# Reading a minibinder's interface with a PAS domain

The target is a PAS domain-containing protein from Selenomonas sp.: MHQADGRILYANDALVTLFGCKTAEAFRTFSKGKASTLIHPDDKARVKAALAAQSSAKDTTATTRCRIVTQDGTTKHVCIITRQVPDEERGVVSYSVIVEEENMA

The starting design is a 77-residue minibinder: SRAERVIRRAKRELEEAMKKGGEVVVNLNDFSEEEKKEIIKALINFLADNRAIVGMGMRKDKKGKDRLVIEVLRKRR

The site centres on the target's strands, where Ile81, Val85, Tyr95, Val97 and Val99 form a largely nonpolar surface beside the charged Arg83. The binder covers it with its second helix, the following loop and two strands, which also reach the target's Tyr10, Asn12 and Ala14. Every structure and outcome here is computed, and none comes from an experiment.

Mutations are always in the binder. Each design is built from the running best and compared with it, beginning with the starting sequence.

## The binder's second helix and following loop

Is Ala52→Gln a favourable change for binding?

Prediction: No, it is unfavourable. This loop position hydrogen-bonds to the target's Tyr95 through its backbone, which glutamine does equally. The longer side chain adds no contact, and the binder's Leu47 loses its hold on Tyr95, suggesting a local disturbance.

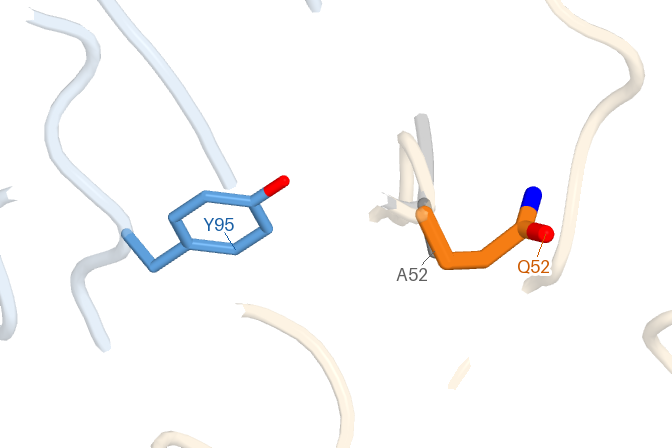
Ala52→Gln beside the target's Tyr95, with the old side chain gray, the new one orange and target residues blue, as in every close-up. Only one of the repeated predictions is pictured each time, with dashes for its possible hydrogen bonds; the text goes by what most predictions agree on, which may be fewer bonds.

Does Ile40→Phe/Leu73→Val reduce the binder's affinity?

Prediction: Yes, sharply. Helix residue Ile40 lay against the target's Ile81 and Val97, and loop residue Leu73 against its Tyr10. With one enlarged and the other shortened, no reliable complex emerges. This design alone cannot assign the blame.

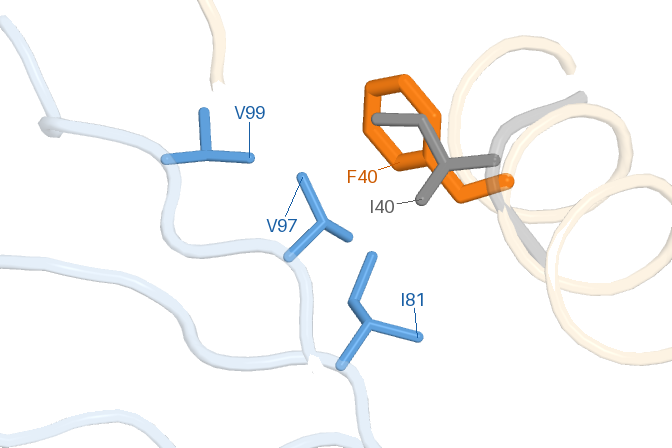
Ile40→Phe with the target's Ile81, Val97 and Val99.

Does Lys37→Arg/Ile44→Gly make the binder stick better?

Prediction: No, binding is far worse, and the binder's placement becomes uncertain. Lys37 formed a salt bridge with the target's Glu101, while Ile44 touched its Ile81, Arg83 and Val97. Arginine keeps the charge, but glycine removes a side chain and tends to destabilise helices, making it the likelier, though unproven, culprit.

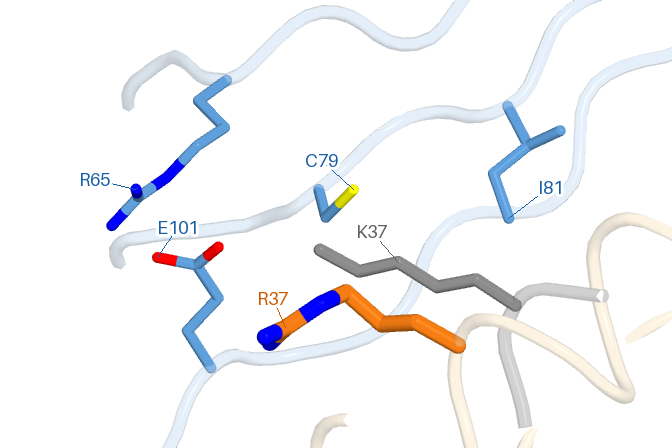
Lys37→Arg with the target's Arg65, Cys79, Ile81 and Glu101.

Would Arg51→Ala/Arg59→Tyr be favourable?

Prediction: No, strongly unfavourable, with no convincing bound arrangement. Loop residue Arg51 leaned on the target's Val85 and hydrogen-bonded to the backbone of its Pro86, and alanine lacks the reach for that. Strand residue Arg59, which touched the target's Ala14, changes too, so either mutation could matter.

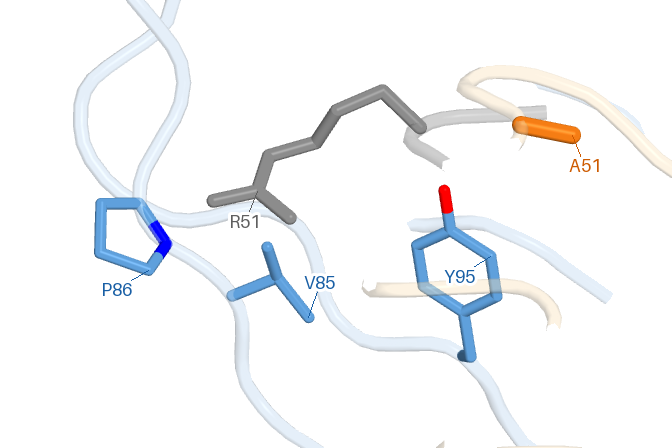
Arg51→Ala with the target's Val85, Pro86 and Tyr95.

Does Arg51→His cost affinity?

Prediction: Yes, it reduces it. Histidine only grazes the target's Pro86 and Tyr95, giving up both the Val85 contact and the hydrogen bond. Arginine's long stem and donor tip seem to suit this spot better than a short ring.

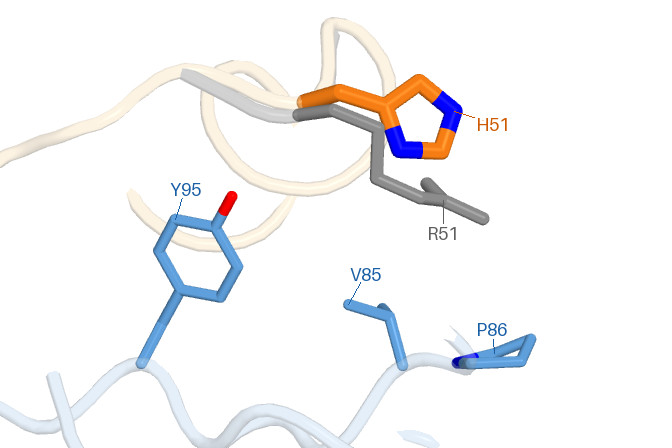
Arg51→His with the target's Val85, Pro86 and Tyr95.

Does Arg51→Met/Met56→Phe tighten binding?

Prediction: No, it weakens it greatly. Methionine has length but cannot replace arginine's hydrogen bond. On the binder's second strand, Phe56 keeps the target's Val97 but loses Tyr95, and its backbone bonds to Asn12 instead of Met1. The binder's Leu47, Leu68 and Glu71 also shed contacts, so the disturbance spreads beyond either mutation.

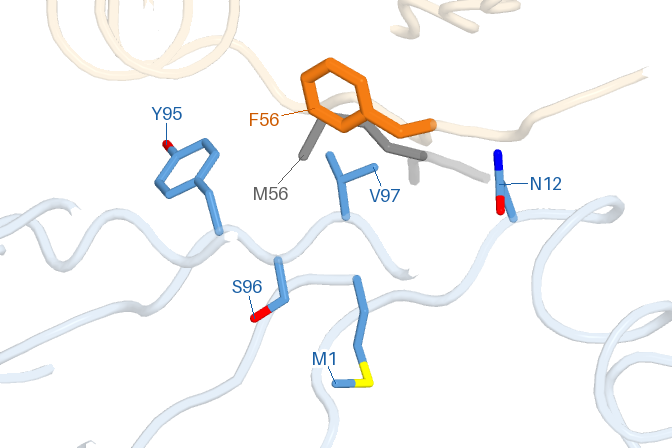
Met56→Phe with the target's Met1, Asn12, Tyr95 and Val97.

## The binder's strands and the helix beside them

Is Ile53→Arg a change for the better?

Prediction: Yes, it is favourable, and this design becomes the running best. Isoleucine on the second strand merely brushed the target's His2, and arginine merely brushes its Met1. The binder's Glu71 even loses its contacts with the target's Tyr10. These contacts do not explain the gain, though a charged residue may suit a position so little covered by the target.

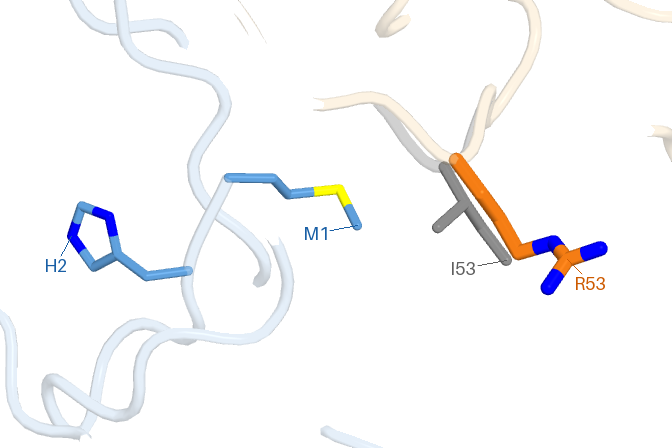
Ile53→Arg near the target's Met1 and His2.

Does Met58→Ile lower affinity?

Prediction: No, it leaves it about as it is. Both side chains rest on the target's Val97 and Val99, so this nonpolar patch appears to accept either shape. The running best keeps methionine.

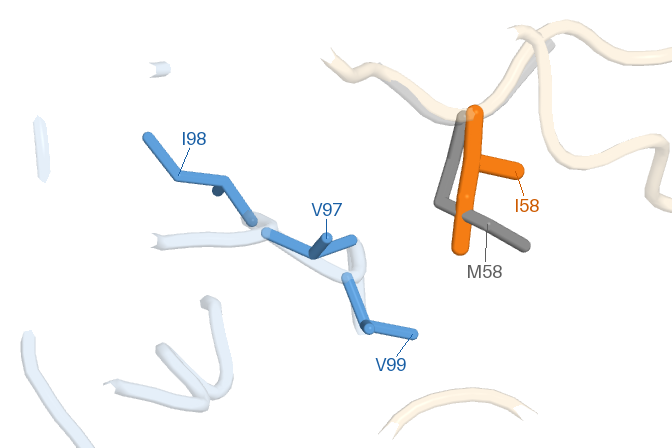
Met58→Ile with the target's Val97, Ile98 and Val99.

Does Ile44→Phe/Asp49→Gln help the binder hold on?

Prediction: No, binding is much worse, and no dependable complex forms. Both helix residues met the target's Arg83, Ile44 by packing and Asp49 through a salt bridge. A ring may crowd the first site, and glutamine removes the charge at the second, but their effects cannot be separated.

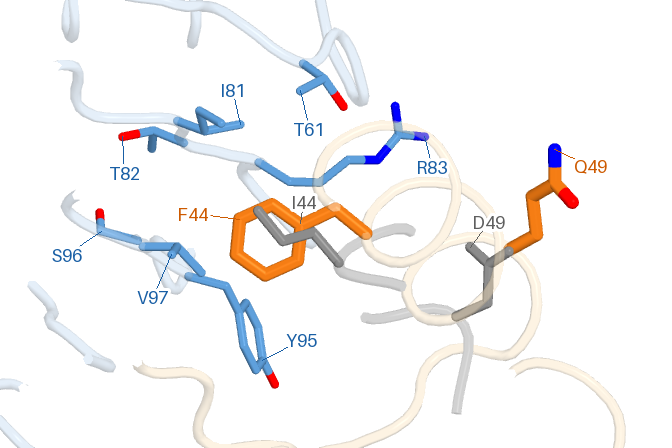
Ile44→Phe/Asp49→Gln with the target's Ile81, Arg83, Tyr95 and Val97.

Does Gly55→Pro/Met56→Val count as favourable?

Prediction: No, it is very unfavourable. Proline, which has no backbone NH and fits strands poorly, touches the target's Ala11 and Asn12 but loses glycine's hydrogen bond to Asn12. Val56 keeps the target's Val97 without reaching Tyr95. Hydrogen bonds gained elsewhere apparently do not compensate.

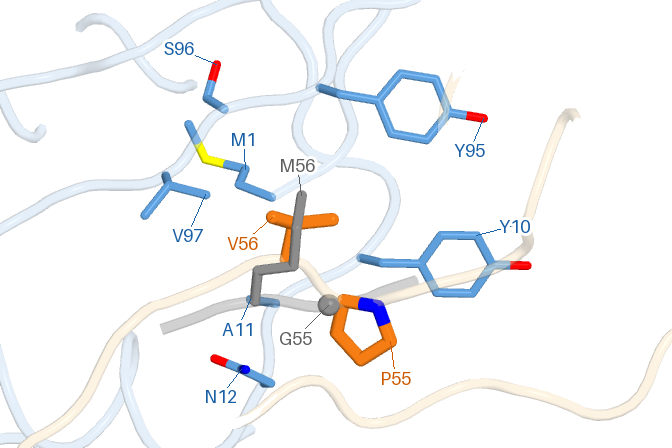
Gly55→Pro/Met56→Val with the target's Ala11, Asn12, Tyr95 and Val97.

Is affinity reduced by Ile44→Leu/Leu47→Gly?

Prediction: Yes, by a wide margin. Leu44 retains the target's Ile81 and Arg83 but misses Val97, and Gly47 leaves nothing to rest on its Tyr95. The binder's Lys41, Ala48 and Arg51 lose packing too. New hydrogen bonds appear, but the helix probably sits less snugly.

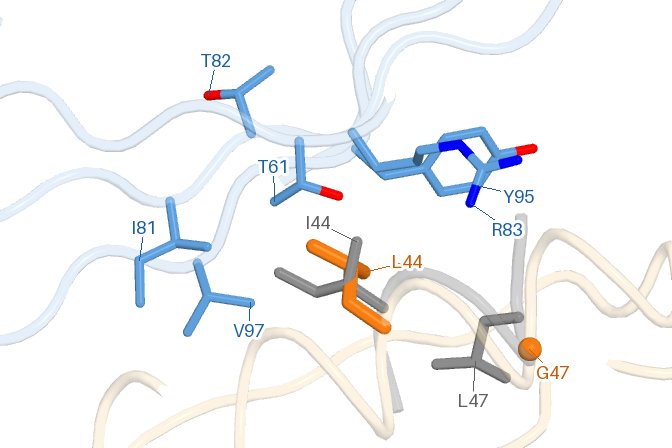
Ile44→Leu/Leu47→Gly with the target's Ile81, Arg83, Tyr95 and Val97.

Does Val69→Thr improve the binder's grip?

Prediction: No, it makes binding worse. This third-strand residue keeps its backbone hydrogen bond to the target's Asn12 but no longer packs against Ala14. Threonine is nearly valine's shape, with a hydroxyl replacing a methyl, so nonpolar character is probably what counts.

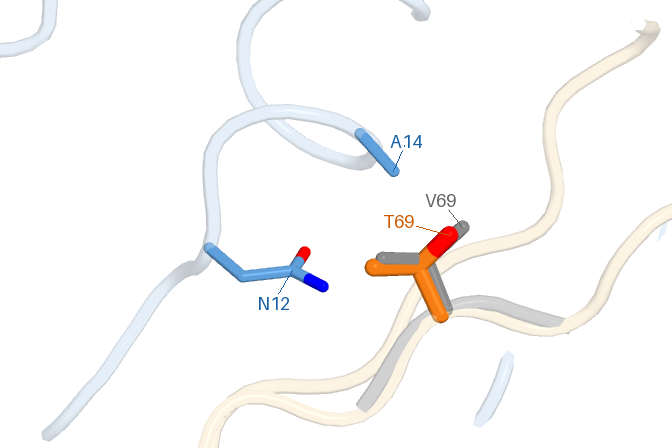
Val69→Thr with the target's Asn12 and Ala14.

## Across the target's sheet

Is Ala48→Leu favourable for binding?

Prediction: No, it is strongly unfavourable, leaving the binder without a credible position. Alanine on the helix nestled against the target's Arg83 and Tyr95. A methyl group may be about all that fits there, so leucine would push the surfaces apart.

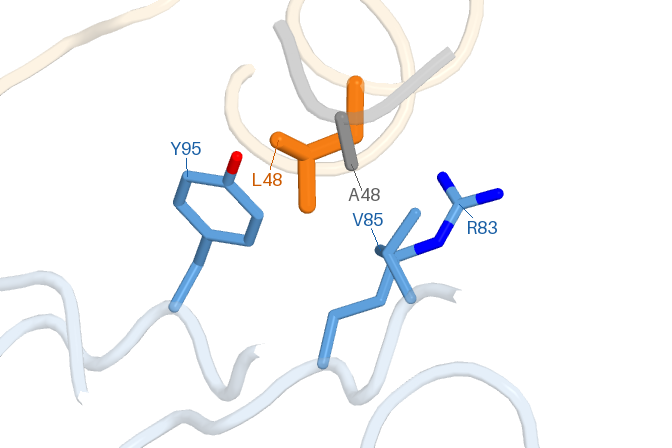
Ala48→Leu with the target's Arg83, Val85 and Tyr95.

Does Met58→Val/Arg59→Phe weaken affinity?

Prediction: Yes, it weakens it. Val58 only skims the target's Val97 and Val99, and Phe59 scarcely meets the Ala14 that arginine rested on. Since isoleucine was tolerated at 58, valine may be too short, although the mutation at 59 could equally be responsible.

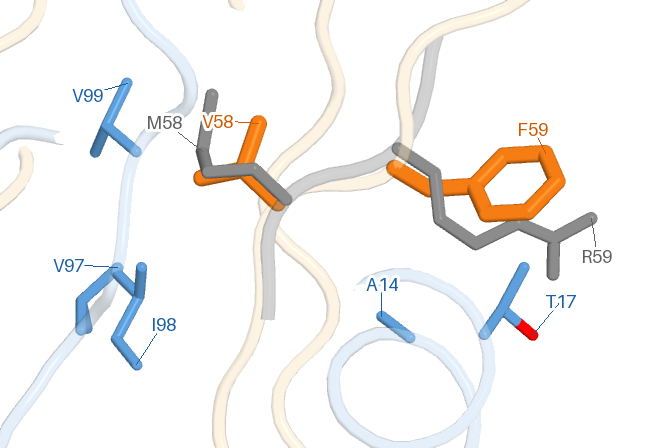
Met58→Val/Arg59→Phe with the target's Ala14, Thr17, Val97 and Val99.

Will the binder stick better with Arg51→Met/Val54→Trp?

Prediction: No, far worse. Met51 makes no lasting contact. On the second strand, Trp54 reaches the target's Val97 as well as the Tyr95 that valine touched, but the binder's Leu47, Ala48 and Ala52 all lose Tyr95. The large ring may displace its neighbours, though the loss of arginine clouds that reading.

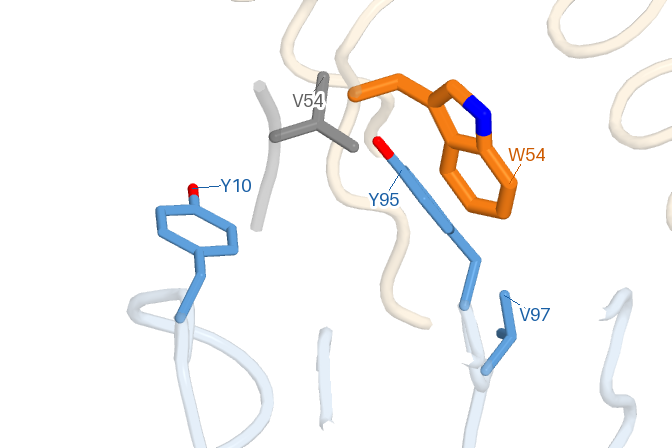
Val54→Trp with the target's Tyr10, Tyr95 and Val97.

Is Ile40→Phe favourable on its own?

Prediction: No, it is very unfavourable. The ring keeps the target's Ile81 but trades Val97 for Val99, while the binder's Lys37 and Lys41 come off Ile81. Extra bulk seems to unseat the helix. This mutation could account for the earlier result with Leu73→Val, whose own effect remains unknown.

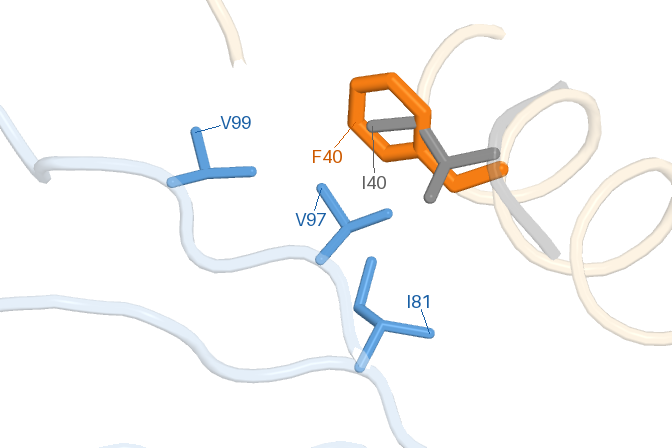
Ile40→Phe with the target's Ile81, Val97 and Val99.

Does Glu33→Arg/Asp66→Leu reduce affinity?

Prediction: No, it raises it, and both mutations join Arg53 in the running best. Neither acidic residue had a stable target contact. Arg33, on the helix, now forms a salt bridge with the target's Glu101 and lies against Met104, despite the like charge of its nearby Arg65. Leu66, on the third strand, meets the target's Asn103. The binder's Lys36 and Lys37 also reach Met104, although Lys37 leaves Ile81. The wider interface plausibly explains the gain, but neither mutation can be credited alone.

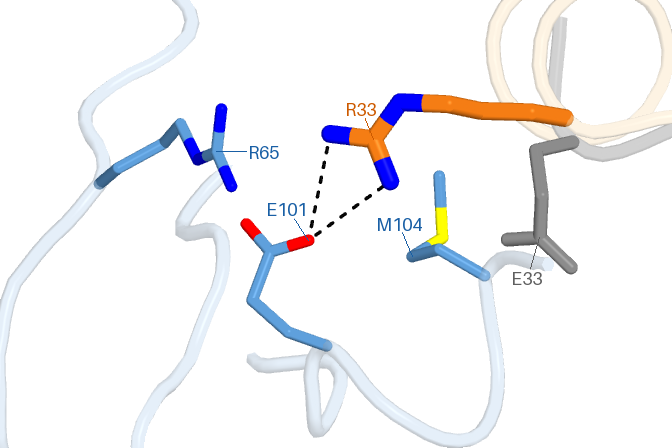
Glu33→Arg with the target's Arg65, Glu101 and Met104.

Does Val54→Leu/Met56→Val strengthen binding?

Prediction: No, it makes it much worse. Leu54 still touches the target's Tyr95, but Val56 again falls short of it. The binder's Leu47 also loses Tyr95, and its Met58 and Leu68 lose Val97. These residues seem to pack as one cluster, which either mutation might upset.

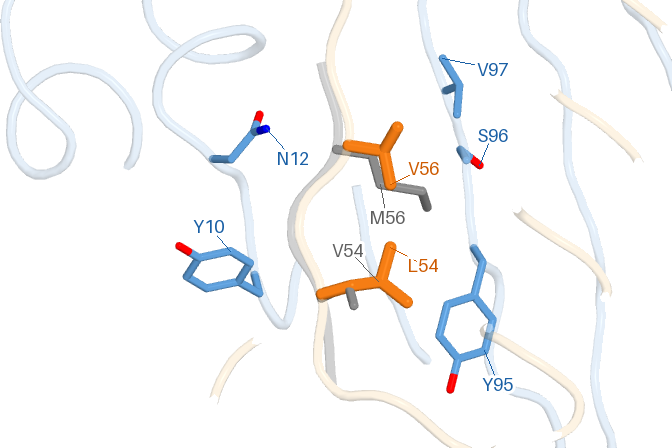
Val54→Leu/Met56→Val with the target's Asn12, Tyr95 and Val97.

## What the target wants from a binder

The best design overall carries Glu33→Arg/Ile53→Arg/Asp66→Leu. It is predicted to bind far better than the start, with a confidently modelled interface in which Arg53 now rests on the target's Tyr10.

Its sequence is: SRAERVIRRAKRELEEAMKKGGEVVVNLNDFSREEKKEIIKALINFLADNRARVGMGMRKDKKGKLRLVIEVLRKRR

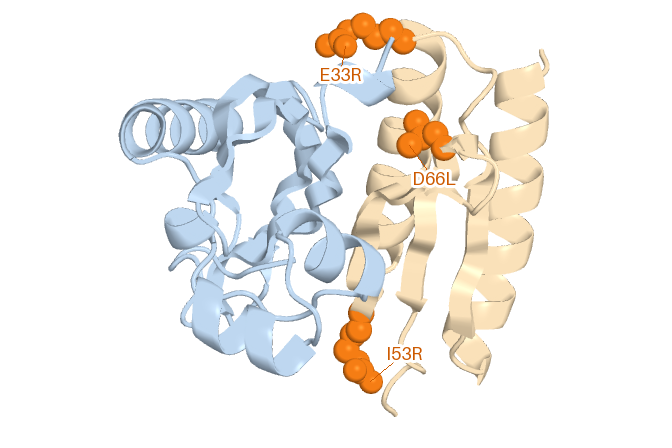
The final complex, with the target pale blue, the binder pale orange and side chains that differ from the start as orange spheres.

The predictions favour a closely fitted nonpolar centre over the target's Ile81, Tyr95 and Val97. On the binder's helix, that means isoleucine at 40 and 44, leucine at 47 and a small alanine at 48. On its strands, it means Val54, Met56, methionine or isoleucine at 58, and a nonpolar Val69 facing the target's Ala14. Evidence for 44, 47, 54 and 56 comes only from paired mutations.

Around that centre, the favoured designs keep Arg51 by the target's Val85 and Pro86, Asp49 opposite its Arg83, and backbone hydrogen bonds from Ala52 to its Tyr95 and from Gly55 and Val69 to its Asn12. The predicted gains come at the rim, from arginine at 53 and from the Arg33 and Leu66 pair facing the target's Glu101, Asn103 and Met104.

The predictions argue against extra bulk at 40 or 48, glutamine at 52, threonine at 69 and replacing Arg51. Less directly, they also discourage glycine in the contact helix and proline in the second strand.